# Mutating a minibinder against a bacterial acyl-CoA thioesterase

A tyrosine at the start of a helix is the landmark of this site on a bacterial acyl-CoA thioesterase. A second tyrosine precedes it, and a β-strand runs nearby. The starting 79-residue minibinder lays its first helix against the tyrosines and pairs its second strand with the target's strand. All structures and outcomes here come from computational prediction; no affinity has been measured.

Target: MLDWQKGGLRSSGWTLIAREYLINNIIMANEVGRVWQYEDDGRRVVAYTFRPLYEQTDKMGVVYYANYLLFFEAGRVEYMRYSGMSYRKLEDSYKLAMPVIEAYCRYESPALYDDLLEIHTTMEKVGRTKIKFNYRIVRDDKLLAEGYTIHPVVDANGRVVKIPEVIEDLIS

Starting binder: GKVTLEETIKLPLTGKELLREVPKEAIEEMKKMQDELNKELKKKGRNPVSEDYEVDFHFKYDLKTKELKITIEVEKKKQ

Structure prediction before any mutation:
Amino acid sequence: MLDWQKGGLRSSGWTLIAREYLINNIIMANEVGRVWQYEDDGRRVVAYTFRPLYEQTDKMGVVYYANYLLFFEAGRVEYMRYSGMSYRKLEDSYKLAMPVIEAYCRYESPALYDDLLEIHTTMEKVGRTKIKFNYRIVRDDKLLAEGYTIHPVVDANGRVVKIPEVIEDLIS
Amino acid sequence: GKVTLEETIKLPLTGKELLREVPKEAIEEMKKMQDELNKELKKKGRNPVSEDYEVDFHFKYDLKTKELKITIEVEKKKQ
Repeated sequence: MLDWQKGGLRSSGWTLIAREYLINNIIMANEVGRVWQYEDDGRRVVAYTFRPLYEQTDKMGVVYYANYLLFFEAGRVEYMRYSGMSYRKLEDSYKLAMPVIEAYCRYESPALYDDLLEIHTTMEKVGRTKIKFNYRIVRDDKLLAEGYTIHPVVDANGRVVKIPEVIEDLIS
Repeated sequence: GKVTLEETIKLPLTGKELLREVPKEAIEEMKKMQDELNKELKKKGRNPVSEDYEVDFHFKYDLKTKELKITIEVEKKKQ
């Protein structure tokens, strides 16, 4: 229900249509920070978009391998938030943590400054006390990197505990 | 073939350091290892930013020994 009555045909109908078209094209071209979810083979996937910065590249203009681990962190943070159990809530309300004790990344093709990247994250159990997040980083549907992180569930004293139901419920 | 770099760091983590992130020290060491790898590849006339290489990174932190092991492997892709 729009009332763009500014005199003349061009101001009411055309301007509105042109604005929506421009906004949609700007949004599609600048989808940084988008978060969404989908299902793949019965598993929930949470995806997130971002662009590497200059400071994240080495002297050859390629994103440092180490910074992919920070991209992984962003992926699992958004997985947790989108699933209804942010890391903050887990730590503050449940006094639980999931520190990283193992990480793996395979780099298939380099990411460069200002690439528009998607990180796709899934979650699973490893045994009774550990969580594994799996990651795929893509650019325009091309796989650039994939890997995982391993996290024991620990209590406020840093002691490893059995995965509680509140965490198991996040695994699709 | 395959080029492998491996480092072990004593990294005693306590309380709040056992959080959701990879330790800063691990990030810094990985960057140093990558810079060294790039230097070695350049000396051999190889282009380190090429899609011709597969790179594997593995980090593992041992909660008992408080040691962080970092491994980077580079191998030319087949084909």

Each round mutates the parent, the best design so far, and is judged against it. Mutated residues belong to the binder, and the residues they contact to the target.

## Round 1

Arg20 to Trp, Phe57 to Tyr and Lys60 to His are together predicted to be deleterious. In the helix, Trp20 fills a largely hydrophobic patch including Val77, Met80 and Phe133, but gives up arginine's salt bridge to Glu91. On the strand, Tyr57 trades Leu69 for Tyr65, and His60 only grazes Glu102. Extra packing evidently does not guarantee a better design.

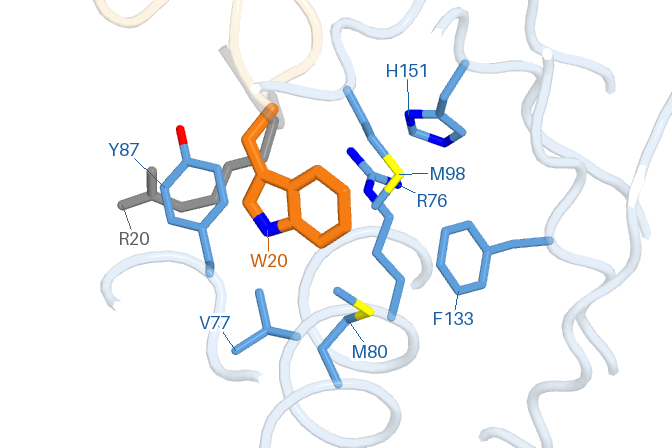
Arg20 to Trp near target Arg76, Met80, Tyr87 and Phe133, with the old side chain gray, the new one orange and target residues blue. Here and below, any dashes link polar atoms that lie close in one sampled model; the text follows the consensus of the predictions, so the two can differ.

## Round 2

Ile27 to Asn, Met30 to Trp and His58 to Arg prove strongly deleterious in the prediction. The polar Asn27 loses isoleucine's packing on Ala66 and Leu69, and the bulky Trp30 no longer touches Tyr65. Arg58 gains a salt bridge to Glu102 and a hydrogen bond to Tyr148, so the damage more plausibly lies on the helix's hydrophobic face.

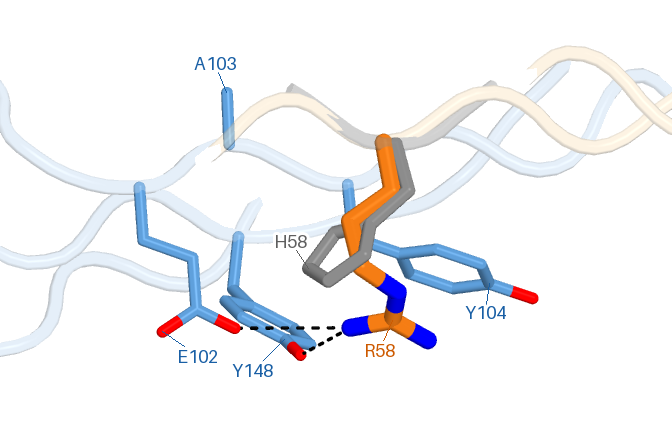
His58 to Arg beside target Glu102, Tyr104 and Tyr148.

## Round 3

Combining Leu19 to Ile, Gln34 to Leu and Phe59 to Arg is predicted to be strongly deleterious. Arg59 keeps the strand's backbone pairing with Ala103 but loses phenylalanine's packing on Leu69, Val100 and Ala103, a nonpolar surface probably ill suited to a charge. In the helix, Leu34 cannot make glutamine's hydrogen bond to the Tyr65 backbone, and Ile19 rests on Glu91.

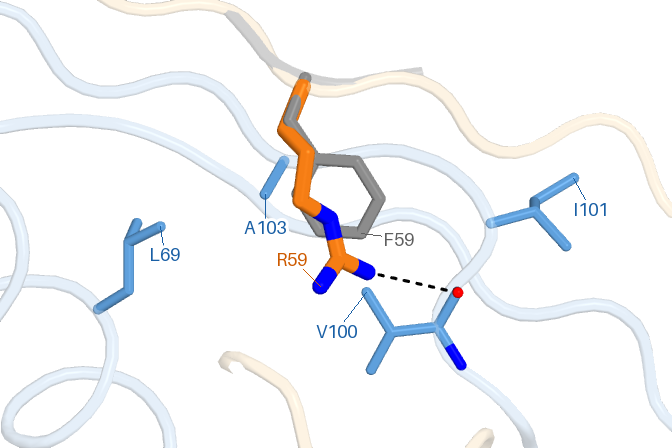
Phe59 to Arg among target Leu69, Val100, Ile101 and Ala103.

## Round 4

Phe57 to Leu alone is predicted to be beneficial, and the variant becomes the parent. This strand position retains its backbone pairing with Cys105 and its packing on Tyr107, while exchanging Leu69 for Tyr65. The binder's Phe59 now also touches Ile101. A smaller side chain may let the strand settle more comfortably, although the contacts alone do not explain the gain: Tyr57 had the same partners in round 1.

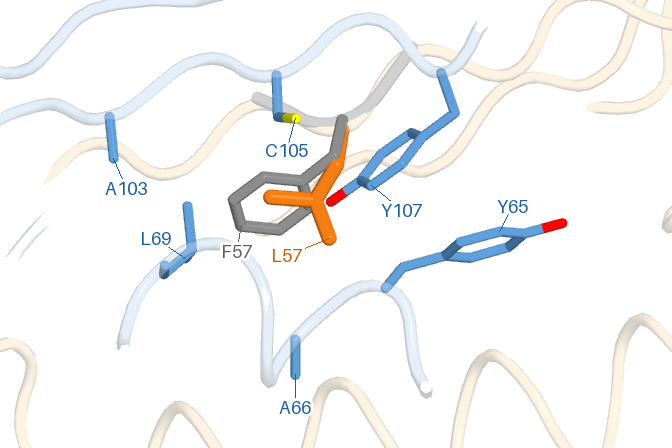
Phe57 to Leu near target Tyr65, Leu69, Cys105 and Tyr107.

## Round 5

For Leu18 to Val, Glu21 to Phe and Ile72 to Pro, the predicted effect is strongly deleterious. The complex cannot be placed reliably, so the new contacts are unknown. In the parent, Leu18 and Ile72 only brush Pro99 and Tyr65, and Glu21 sits near the like-charged Glu73. Proline lacks a backbone amide hydrogen and may disrupt the binder's third strand, damaging the fold itself.

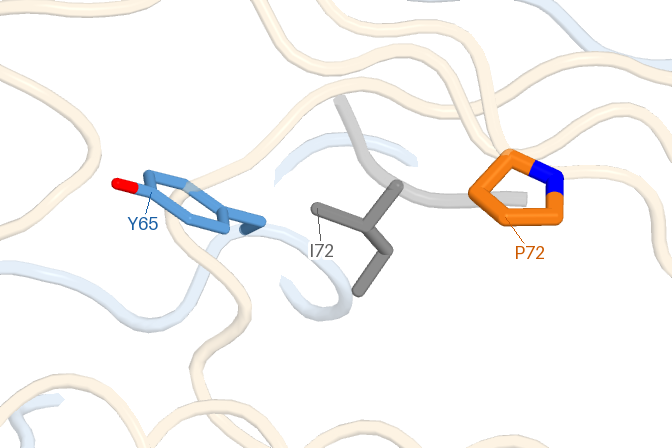
Ile72 to Pro near target Tyr65, with the variant superimposed on the parent's pose.

## Round 6

On its own, Gln34 to Met is predicted to be deleterious. From the helix, glutamine hydrogen-bonds to Asp58 and the Tyr65 backbone and packs on both tyrosines. Methionine keeps only the Tyr65 packing, and the binder's neighboring Asp35 also lets go of Tyr64. Since the two side chains are similar in size, the result suggests that this position needs a polar tip.

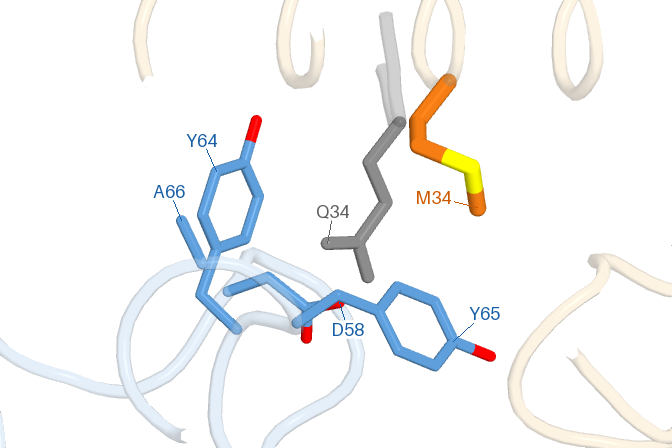
Gln34 to Met beside target Asp58, Tyr64 and Tyr65.

## Round 7

Tyr61 to Met is predicted to be neutral, leaving the parent in place. Both residues pair with Ile101 through the backbone and pack against it. This end of the strand apparently does not need an aromatic ring.

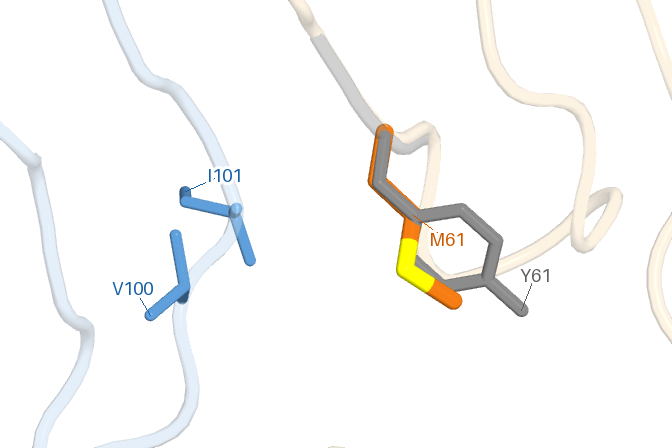
Tyr61 to Met next to target Val100 and Ile101.

## Round 8

Arg20 to Tyr, Lys31 to Leu and Leu63 to Ile form a set predicted to be deleterious. Tyr20 preserves the contacts with Arg76 and Tyr87 but forfeits the Glu91 salt bridge. Leu31 adds Ala66 to its Tyr64 packing, and Ile63, in a loop, still meets Ile101. The binder's Gln34 and Asp35 also lose hydrogen bonds to the target, so the cost may be spread along the helix.

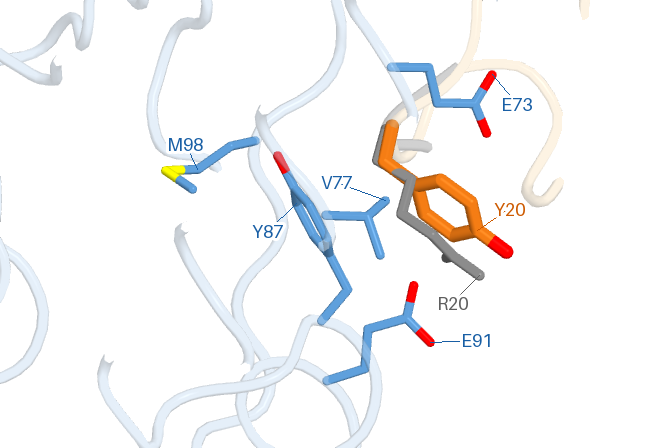
Arg20 to Tyr near target Glu73, Tyr87 and Glu91.

## Round 9

With Gln34 to Tyr, Tyr53 to Phe and Lys77 to Glu, the prediction is strongly deleterious. Tyr34 packs on both tyrosines but makes neither of glutamine's hydrogen bonds. The charge reversal at loop position 77 removes a salt bridge and a hydrogen bond to Glu108, which would be expected to repel glutamate. Position 53 is marginal to the interface either way, making the other two mutations likelier causes.

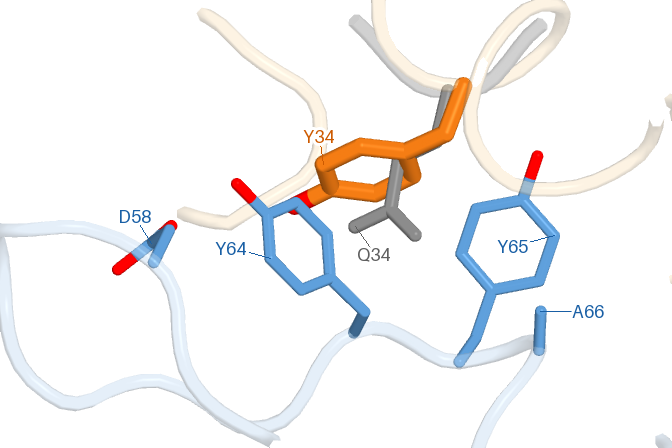
Gln34 to Tyr beside target Asp58, Tyr64 and Tyr65.

## Round 10

Asp35 to Phe, Glu54 to Met and Tyr61 to Leu are jointly predicted to be neutral, and the parent is retained. Phe35 loses aspartate's hold on Tyr64, while Leu61 preserves the Ile101 contacts. On the strand, Met54 still packs on Arg106, shedding both a salt bridge to it and an unfavorable approach to Glu108. These two electrostatic changes may cancel.

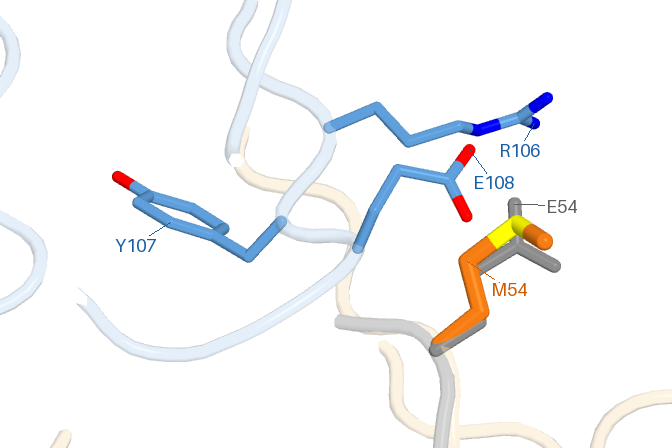
Glu54 to Met beside target Arg106, Tyr107 and Glu108.

## Round 11

Introducing Glu21 to Leu, Phe59 to His and Leu63 to His is predicted to be deleterious. Leu21 removes the like-charge pairing with Glu73 and packs on Glu73 and Arg76, while His63 still touches Ile101. His59 keeps its Ala103 contacts but no longer reaches Ile101 or Glu102. As in round 3, a more polar residue at 59 covers less of the target, a possible source of the loss.

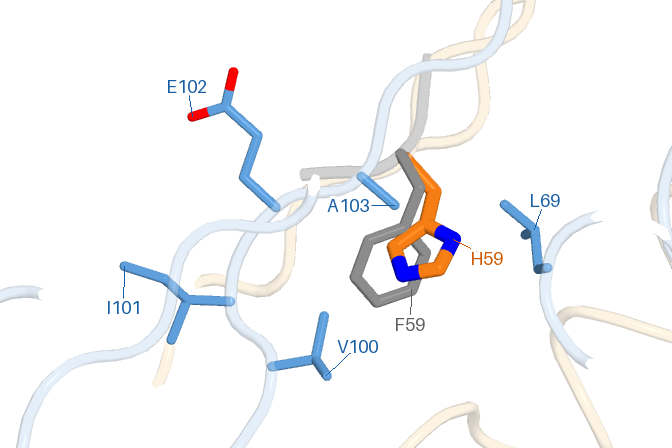
Phe59 to His near target Ile101, Glu102 and Ala103.

## Round 12

Pro23 to Leu, Lys31 to Arg and Asp56 to Thr are predicted to be beneficial, and all three pass into the new parent. Leu23 packs on Leu69, where proline made no lasting contact, and Arg31 maintains the Tyr64 packing. Thr56, a β-branched residue suited to strands, exchanges a hydrogen bond to Tyr104 for packing on both Tyr104 and Arg106. The binder's Ile27 also reaches Leu69, so better hydrophobic coverage may contribute. The gain comes despite the binder's Arg20 losing its Glu91 salt bridge.

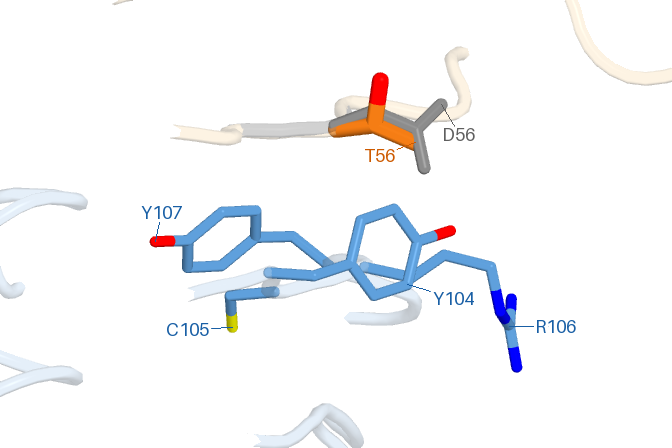
Asp56 to Thr beside target Tyr104 and Arg106.

## Round 13

The single mutation Leu19 to Phe comes out neutral in the prediction and is not kept. This helix position stays on Ala97 and swaps Pro99 for Val154. One nonpolar contact seems to serve about as well as the other.

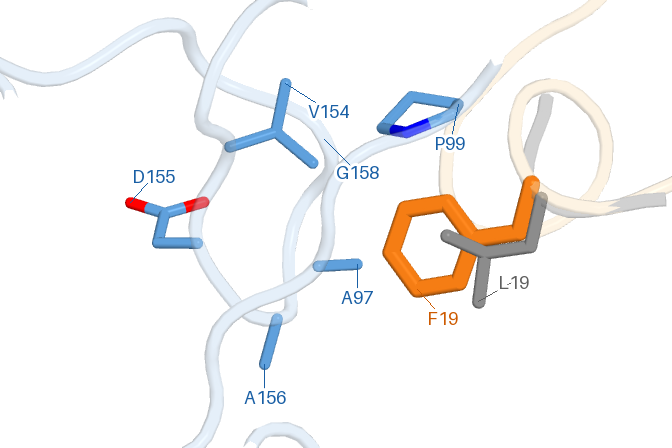
Leu19 to Phe near target Ala97, Pro99 and Val154.

## Round 14

Asp35 to Leu, Glu51 to Tyr, Lys60 to Glu and Tyr61 to Asp are predicted to be strongly deleterious. No trustworthy arrangement of the complex emerges, so only the parent's contacts offer clues. There, Glu51 in a loop hydrogen-bonds to Ser109 and forms a salt bridge with Lys142, which tyrosine could not replace. Glu60 would put a negative charge beside Glu102, and Asp61 another against the nonpolar Ile101. Asp35 has little contact to lose.

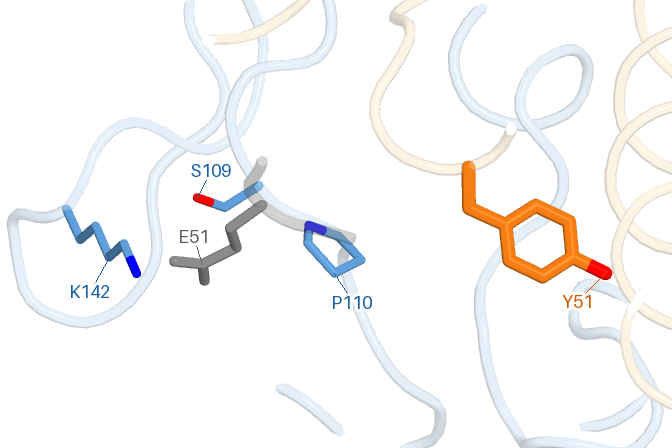
Glu51 to Tyr near target Ser109, Pro110 and Lys142, with the variant superimposed on the parent's pose.

## Round 15

Gly15 to Pro, Met30 to Ile, Gln34 to Asp and Glu54 to Ile are predicted to be beneficial, yielding a new parent. Pro15 packs on Asn157, Ile30 shifts from Leu69 to Tyr65 while keeping Ala66, and Ile54 packs on Glu108 as well as Arg106. Asp34 hydrogen-bonds to both tyrosines, consistent with the polar preference inferred in round 6. The binder's loop residue Asn47 also gains hydrogen bonds to Asp58 and the backbone of Val62 and Val63. No single mutation can be credited.

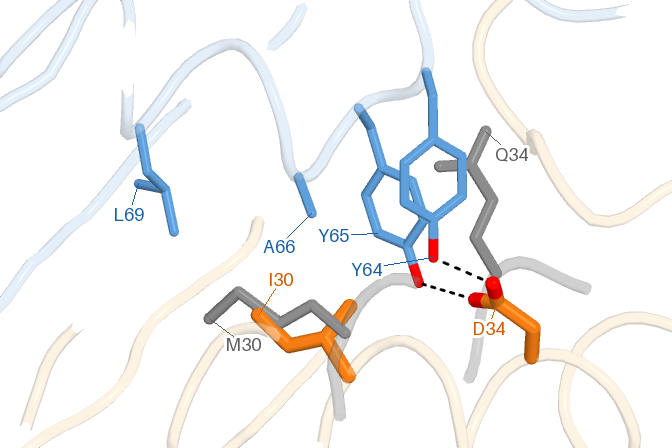
Gln34 to Asp and Met30 to Ile beside target Tyr64, Tyr65, Ala66 and Leu69.

## Round 16

Pro15 to Gln, Leu19 to Lys and Leu57 to Phe have a deleterious predicted effect. Gln15 adds a contact with Gly158, and Lys19 forms a salt bridge with Glu91. Phe57 moves off Leu69 onto Tyr65 and Tyr107, while the binder's Arg31 and Asp34 both disengage from Tyr64. The result agrees with round 4's preference for leucine, though the other mutations may contribute.

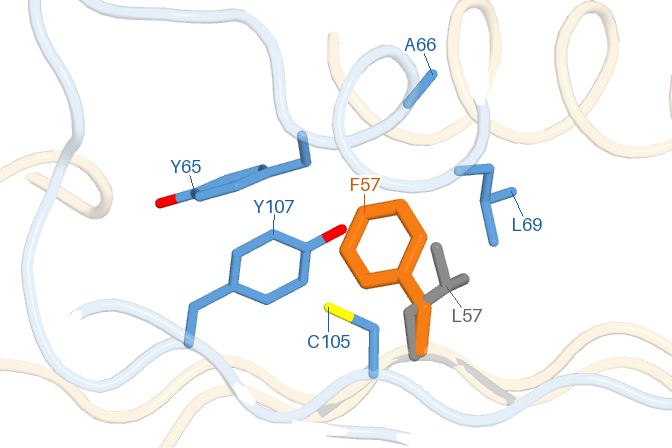
Leu57 to Phe near target Tyr65, Leu69 and Tyr107.

## What the predictions favor

The best design is that of round 15, carrying the mutations of rounds 4, 12 and 15. It is predicted to be far better than the start, with a confidently modelled interface.

Final binder: GKVTLEETIKLPLTPKELLREVLKEAIEEIRKMDDELNKELKKKGRNPVSEDYIVTLHFKYDLKTKELKITIEVEKKKQ

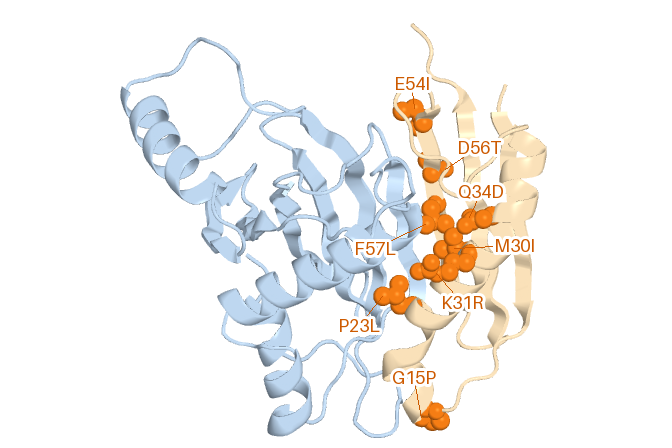
The final complex, with the target pale blue, the binder pale orange and side chains that differ from the start shown as orange spheres.

The predictions favor a strand whose binder positions 55, 57, 59 and 61 pair with target Tyr107, Cys105, Ala103 and Ile101. Leucine is preferred to phenylalanine at 57, phenylalanine suits 59, and 61 tolerates tyrosine, methionine or leucine. The best design places uncharged, β-branched residues at 54 and 56, against target Arg106.

On the binder's helix, the predictions favor aliphatic residues at 23, 27 and 30, covering target Tyr65, Ala66, Leu69 and Leu70. Position 34 appears to need a compact polar side chain that hydrogen-bonds around the target's two tyrosines. In the loops, binder Asn47 bonds to target Asp58 and nearby backbone, Glu51 pairs with target Lys142, and Lys77 reaches target Glu108.

Methionine at binder position 34 is disfavored even alone. The other warnings come from combined mutations and are less certain: avoid polar residues at 27 and 59, aromatic ones at 20, negative charges at 60, 61 and 77, and proline within a strand.